Nanobody replacements against the transcriptional regulator YbaQ

The starting design is a 123-residue nanobody (VHH) modelled against YbaQ, a putative bacterial HTH-type transcriptional regulator.

Target sequence: MLPTHRKPTLPGKILLEEFLEPLGISQSAFAAHLGGSWTQPKLSAIIHGKRSITEQIALDFSDALGMSPEFWLGLQSDVHLWEASQNRTKISRIRLPLTGRRTAKNHKTISI

Starting nanobody: EVQLVESGGGVVQPGGSLRLSCAASGFTSSIILMYWYRQAAGIERELIASIFKRGTTRYVDSVKGRFTISRDNSENTMYLQMNSLRAEDTGLYYCASHTFYLEGGTIVNEIYWGQGTLVTVSS

This is the structural model for those sequences.
């Protein structure tokens, strides 16, 4: 079974287990470092998947940890896509005719 | 001294398999994230797979289902199992690592690169 058949690891679990725990930084200390509107409960909600990583959150994590915002958003996008894919009806691929070359009145143009 | 040493490259026919290794040594900080990149002639290096210390993996679409990244923490070695190889997989394959540590209360991250191992897929 490929890992992609299971729910992707939450971004908050990656934050906790691969960054904060190995660095010895508590959730409260990380929230304090982030400052502003950040609190430990907000961080805990992200860690437990109750709050999604938004663009602003990704920028804040990027500033603090040095990974790109796209890294954090990618982790969240994996989860959102997996969730959205459950129990959906697939949409048919748009079928295009064989490419009709624009008929040129000039032979030079036909050769593209 | 920090070193990443790739091995396992070679010449293989289309549809064949290879297993690359990346041995890491000299690291004093935890290696949180390791990568495989590849570079075809005249093109920028592209990330193809990544693995976290605890085993979470990510792949680019072009290798998904064909390549498997894995990590043996007891040997401090990362692997790339490459199956169903195609001509477009030809290139120089690099191991890279990302470390994180605290310096004066500031989080520092560093990326280290190996020298590369050549994979040639040809009939």
């Amino acid at each position: 079974m490929l890992p992609t058949h299971r729910k992707p690891t939450l971004p908050g679990k990656i934050l906790l287990e691969e960054f904060l725990e190995p660095l010895g930084i508590s959730q409260s200390a990380f929230a304090a470092h982030l400052g502003g509107s950040w609190t430990q409960p907000k961080l805990s909600a992200i860690i437990h998947g109750k709050r999604s990583i938004t663009e602003q959150i990704a920028l804040d994590f990027s500033d603090a940890l040095g990974m790109s915002p796209e890294f954090w958003l990618g982790l969240q996008s994996d989860v959102h896509l997996w969730e959205a894919s459950q129990n959906r009806t697939k949409i048919s691929r748009i079928r295009l005719p064989l490419t009709g070359r624009r008929t040129a009145k000039n032979h030079k143009t036909i050769s593209i | 001294e920090v070193q990443l040493v790739e091995s396992g490259g070679g010449v293989v026919q289309p549809g064949g398999s290879l297993r690359l290794s990346c041995a890491a040594s000299g690291f004093t900080s935890s290696i949180i994230l390791m990568y495989w990149y590849r570079q075809a002639a005249g093109i920028e290096r592209e990330l193809i797979a990544s693995i976290f210390k605890r085993g979470t993996t990510r792949y680019v679409d072009s290798v998904k289902g064909r390549f498997t990244i894995s990590r043996d923490n007891s040997e401090n070695t990362m692997y790339l199992q490459m199956n169903s190889l195609r001509a477009e997989d030809t290139g120089l394959y690099y191991c890279a690592s990302h470390t994180f540590y605290l310096e004066g209360g500031t989080i520092v991250n560093e990326i280290y690169w190996g020298q590369g191992t050549l994979v040639t897929v040809s009939s």

Numbering runs sequentially along each chain and follows no antibody scheme. All structures and binding changes here are a computational model's predictions, not experimental observations.

In CDR2, the binder's F52 rests against target I14, E18 and F71, while R54 pairs with target E17 and E21. Binder T56 hydrogen-bonds to target T9, and R58 forms a salt bridge with target D78. In CDR1, I32 lies against target E18 and P22. CDR3 covers a hydrophobic patch, with H98, F100 and I107 spread over target F19, L23, I25 and M67.

Trial 1. F52Y in CDR2 gives a large predicted loss against the starting design. The phenylalanine sits against target I14, E18 and F71, whereas the tyrosine variant cannot be placed reliably. Only a hydroxyl is added, which suggests that this site has little room for an extra polar group at the ring's tip.

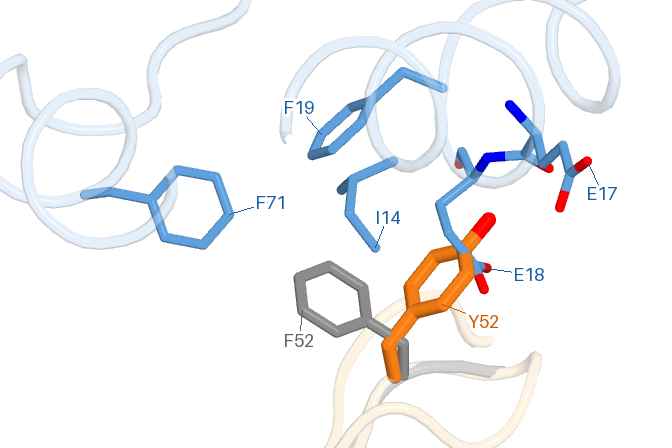
F52Y laid onto the earlier design's pose, with the old side chain gray, the new one orange and target I14, E17, E18, F19 and F71 blue. The close-ups each come from a single predicted structure, whose polar contacts are dashed; the text counts only contacts that most of the models share.

Trial 2. With R54G in CDR2, predicted affinity falls. Glycine keeps the backbone hydrogen bond to target E18 but gives up the salt bridges to E17 and E21 and the packing against E17 and E18. This acidic helix appears to favor a long, positive side chain.

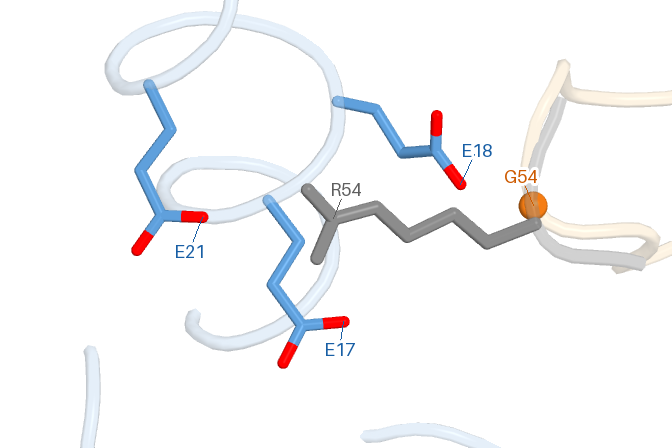
R54G beside target E17, E18 and E21.

Trial 3. R58N, also in CDR2, comes out behind in the prediction. Arginine lies along target G74 and L75, hydrogen-bonds to the G74 backbone and pairs with D78. The short, neutral asparagine only grazes D78, so lost reach and charge are the likely cost.

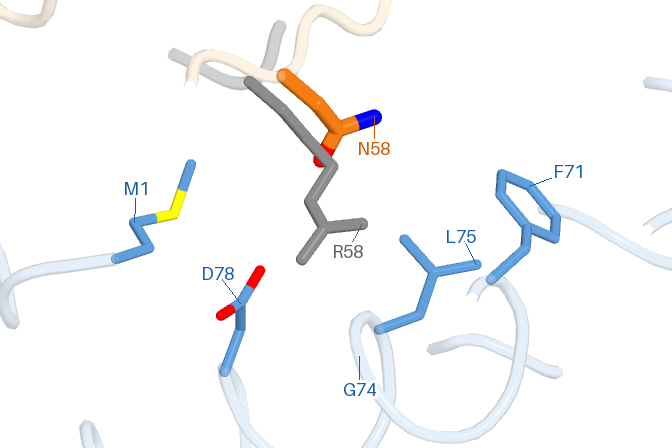
R58N with target F71, G74, L75 and D78.

Trial 4. F52L and R54N in CDR2, with I107E in CDR3, make the design far less likely to bind, by the model. No dependable pose emerges. The set removes the ring beside target F71 and the charge facing E17 and E21, and puts an acid where isoleucine meets target L23 and I25. Any of these could contribute.

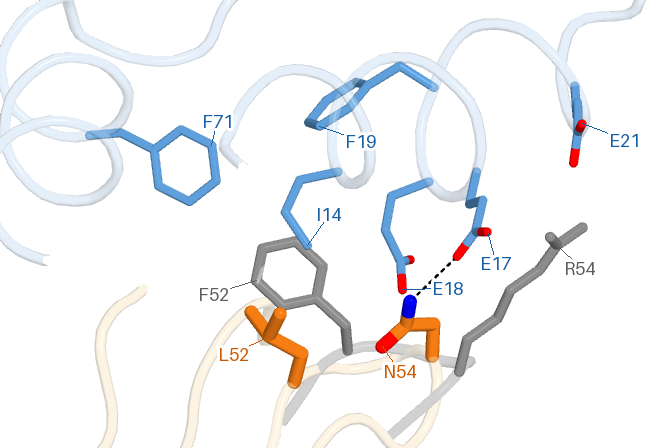
R54N and F52L near target I14, E17, E18, E21 and F71.

Trial 5. L33N in CDR1 joins I107N and N109D in CDR3, and predicted affinity falls steeply. Beforehand, L33 only brushes target M67 and F71, N109 brushes L65 and G66, and I107 sits against L23 and I25. The variant's placement is uncertain, but added polarity plausibly suits this mostly nonpolar surface poorly.

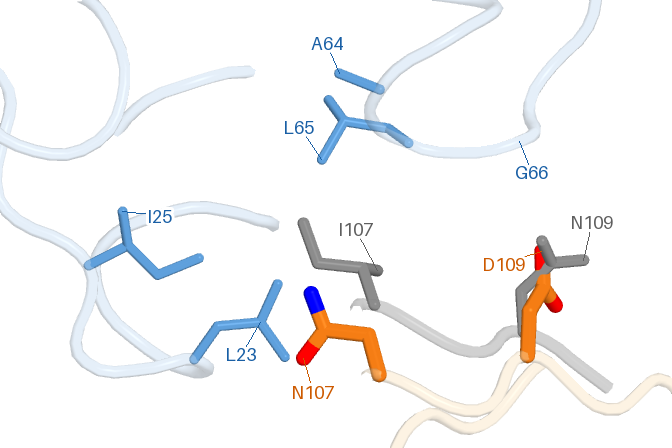
N109D and I107N laid onto the earlier pose, with target L23, I25, L65 and G66.

Trial 6. Combining F52I and R58K in CDR2 with F100H in CDR3 brings a large predicted loss. Two phenylalanines go at once, one from target I14, E18 and F71 and the other from F19, L23 and M67. The model settles on no clear pose, and the three effects cannot be separated.

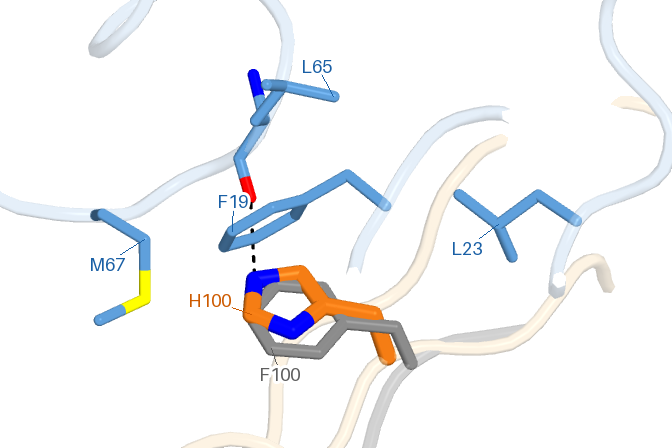
F100H with target F19, L23, L65 and M67.

Trial 7. I32V in CDR1 comes out ahead in the prediction and is carried forward as the best design so far. Isoleucine contacts target E18 and P22, while valine, one carbon smaller, only just reaches E18. The contacts do not explain the gain.

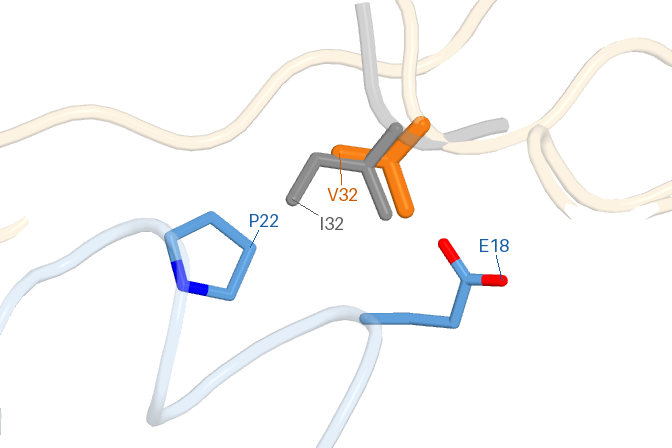
I32V beside target E18 and P22.

Trial 8. F52D and T56N in CDR2, plus I107Y in CDR3, come out far behind the I32V design in the prediction. The old residues supply the packing at target I14 and F71, the hydrogen bond to T9 and a contact with L23; the new ones cannot be located with confidence. A carboxylate at the largely hydrophobic site of binder F52 is a reasonable suspect, though it is not tested alone.

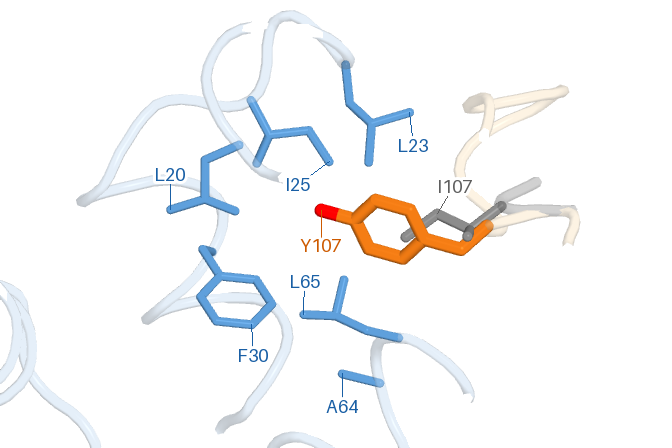
I107Y laid onto the earlier pose, near target L20, L23, I25 and L65.

Trial 9. R54K and T56S in CDR2, with L102F in CDR3, yield a predicted gain, and all three enter the best design so far. Lysine keeps the packing and backbone hydrogen bond at target E18, and pairs with E21 where arginine pairs with E17. Serine preserves the hydrogen bond to target T9 but leaves I14. Phenylalanine extends leucine's contact with target L23 to I25. Elsewhere, binder V32 settles against target E18, and N109 loses a hydrogen bond to the target L65 backbone. Wider hydrophobic coverage with the CDR2 chemistry conserved may explain the result, but the credit belongs to the set.

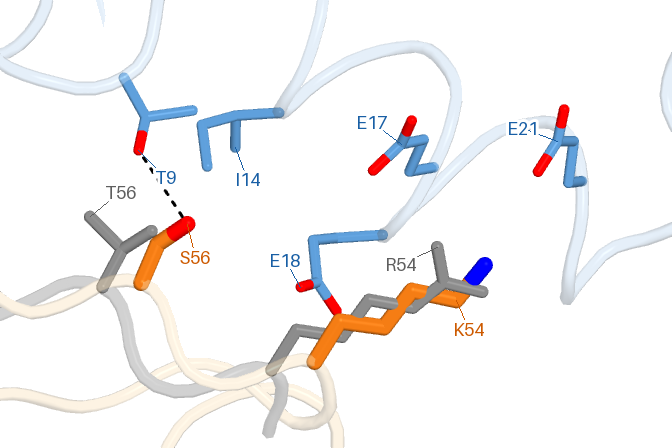
R54K and T56S with target T9, I14, E17, E18 and E21.

Trial 10. With F100H, I107M and N109H, all in CDR3, predicted affinity falls sharply. Binder position 100 keeps target F19 but trades M67 for L23, and methionine retains isoleucine's contact with L23. Both histidines hydrogen-bond to the target L65 backbone, and position 109 gives up its bond to G66. The contacts offer no clear cause, although burying polar rings here may cost more than their hydrogen bonds return.

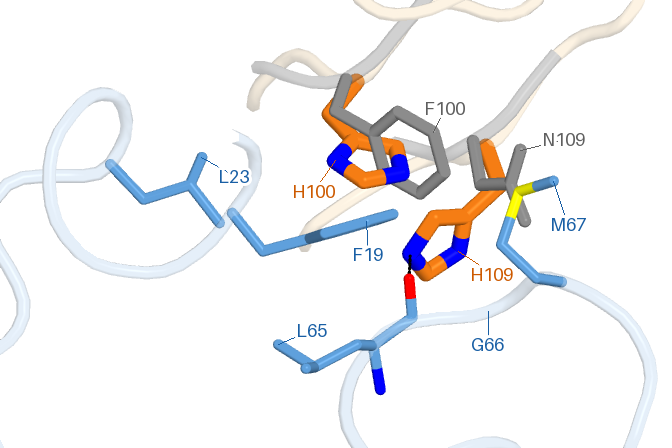
F100H and N109H with target F19, L23, L65, G66 and M67.

Trial 11. F52H alone leaves the nanobody much less likely to bind, by the model. The CDR2 packing against target I14, E18 and F71 gives way to an unresolved pose. Taken with F52Y, this suggests that a flat ring is not enough and that it must also be nonpolar.

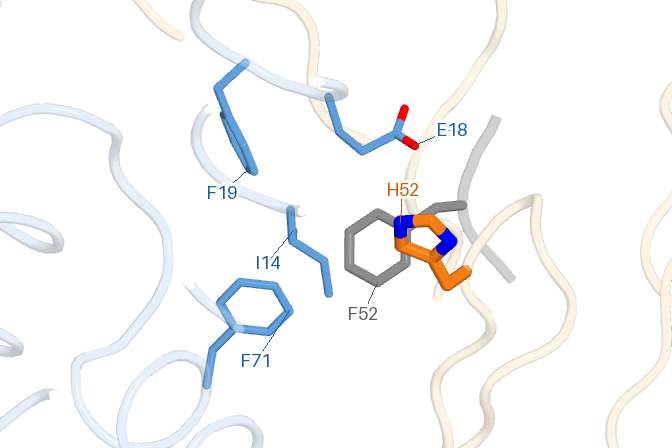
F52H with target I14, E18, F19 and F71.

Trial 12. K53Y in CDR2, with H98M and I107W in CDR3, produces a large predicted loss. In the best design so far, K53 skims target E18, H98 rests on M67 and I107 meets L23. The bulky new rings might crowd the interface, but without a trustworthy pose that remains a guess.

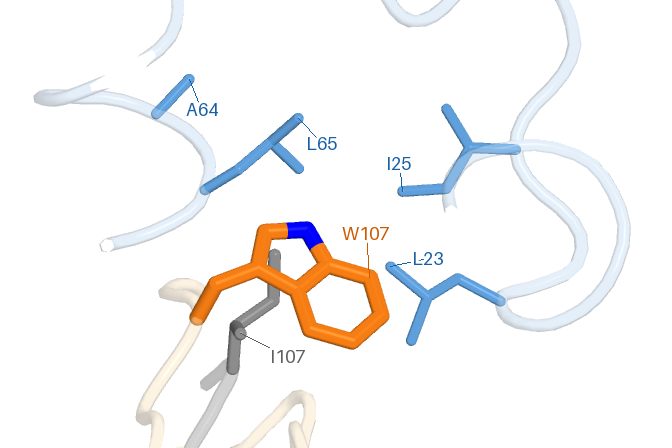
I107W laid onto the earlier pose, with target L23, I25, A64 and L65.

Trial 13. V32K in CDR1, together with F52I and R58N in CDR2, comes out far behind in the prediction. The complex is too uncertain to show what becomes of valine's contact with target E18. The other two replacements remove the ring at target F71 and the charge at D78, both likely costs given the earlier single replacements.

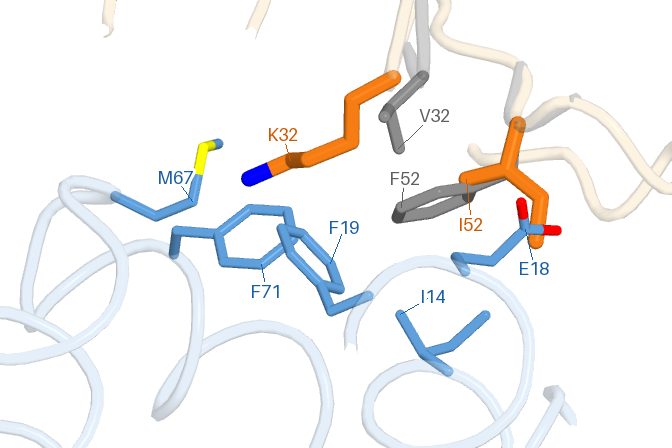
F52I and V32K laid onto the earlier pose, near target I14, E18, F19 and F71.

Trial 14. Y35E in CDR1 leaves predicted affinity about the same and is not kept. Tyrosine makes only glancing contact with target M67, and glutamate finds no lasting partner. The position seems peripheral enough to tolerate a very different side chain.

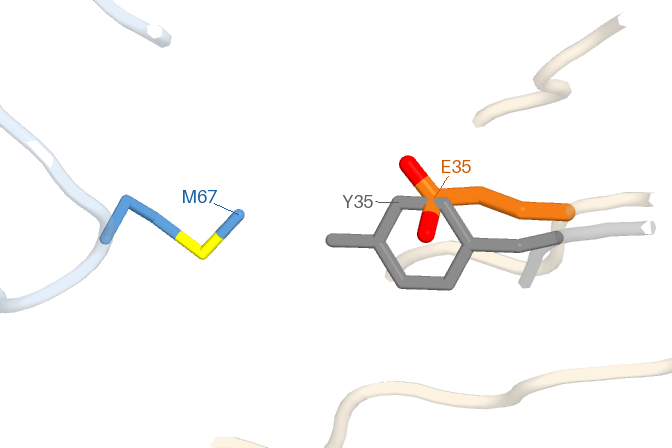
Y35E with target M67.

Trial 15. Y35E returns alongside R58K in CDR2 and F100A in CDR3, and predicted affinity rises. All three join the best design so far. Glutamate again makes no stable contact. Lysine retains the salt bridge to target D78 without arginine's contacts at G74 and L75, which suggests that charge is the main need there. Alanine gives up the packing against target F19 and M67 and only brushes F19 and L23, while binder N109 regains its hydrogen bond to the target L65 backbone. A smaller residue may let CDR3 settle differently, but neither F100A nor R58K is tested alone.

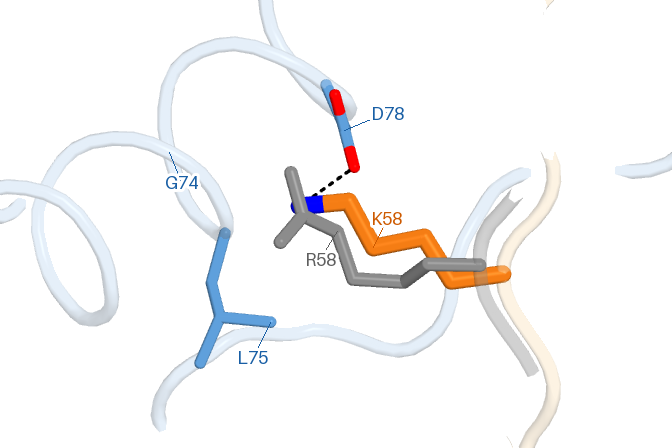
R58K with target G74, L75 and D78.

Trial 16. F52L and G55D in CDR2, with F102N in CDR3, result in a large predicted loss. Leucine keeps target I14 and F71 but exchanges E18 for L75. Aspartate forms a salt bridge with target R6, where glycine only grazes E18. Asparagine loses target I25 and scarcely reaches L23. Binder S30, I107 and N109 gain contacts, but K54 loses its hold on target E18 and S56 its packing against T9. The new interactions apparently cannot make up for those lost.

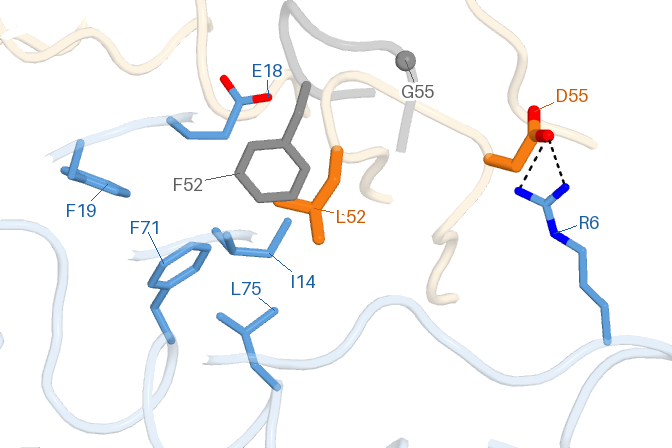
F52L and G55D with target R6, I14, E18, F71 and L75.

The best design overall comes from trial 15 and carries I32V, Y35E, R54K, T56S, R58K, F100A and L102F. By the model, it is far more likely to bind than the starting design, and its interface is predicted with confidence.

Final nanobody: EVQLVESGGGVVQPGGSLRLSCAASGFTSSIVLMEWYRQAAGIERELIASIFKKGSTKYVDSVKGRFTISRDNSENTMYLQMNSLRAEDTGLYYCASHTAYFEGGTIVNEIYWGQGTLVTVSS

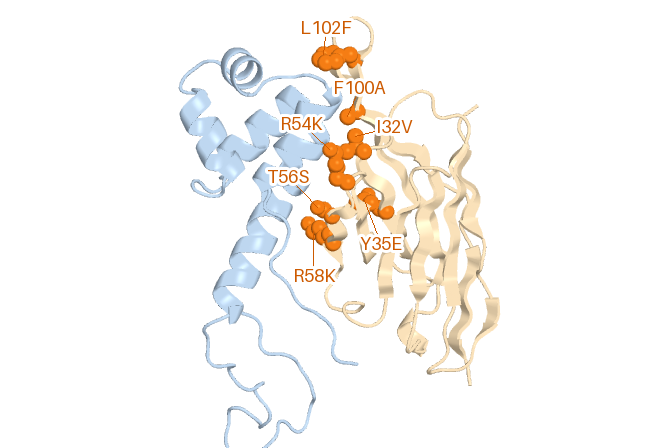
The final complex, with the target pale blue, the binder pale orange and side chains that differ from the start as orange spheres.

Against YbaQ, the predictions favor an interface built around phenylalanine at binder position 52, set against target I14, E18 and F71. Around it, they favor long, positive side chains at 54, by the acidic helix, and at 58, opposite target D78. A small hydroxyl residue at 56 maintains the bond to target T9, and valine is preferred to isoleucine at 32. In CDR3, the favored design places F102 on target L23 and I25, H98 on M67, and I107 and N109 by L65 and G66. Binder positions 35 and 100 can do without their rings in this combination.

The predictions argue most clearly against replacing binder F52 and against short, neutral residues at 54 or 58. Histidine at 100, asparagine at 102 and every replacement tried at 107 also accompany large predicted losses, but always alongside other changes, so those warnings are less certain.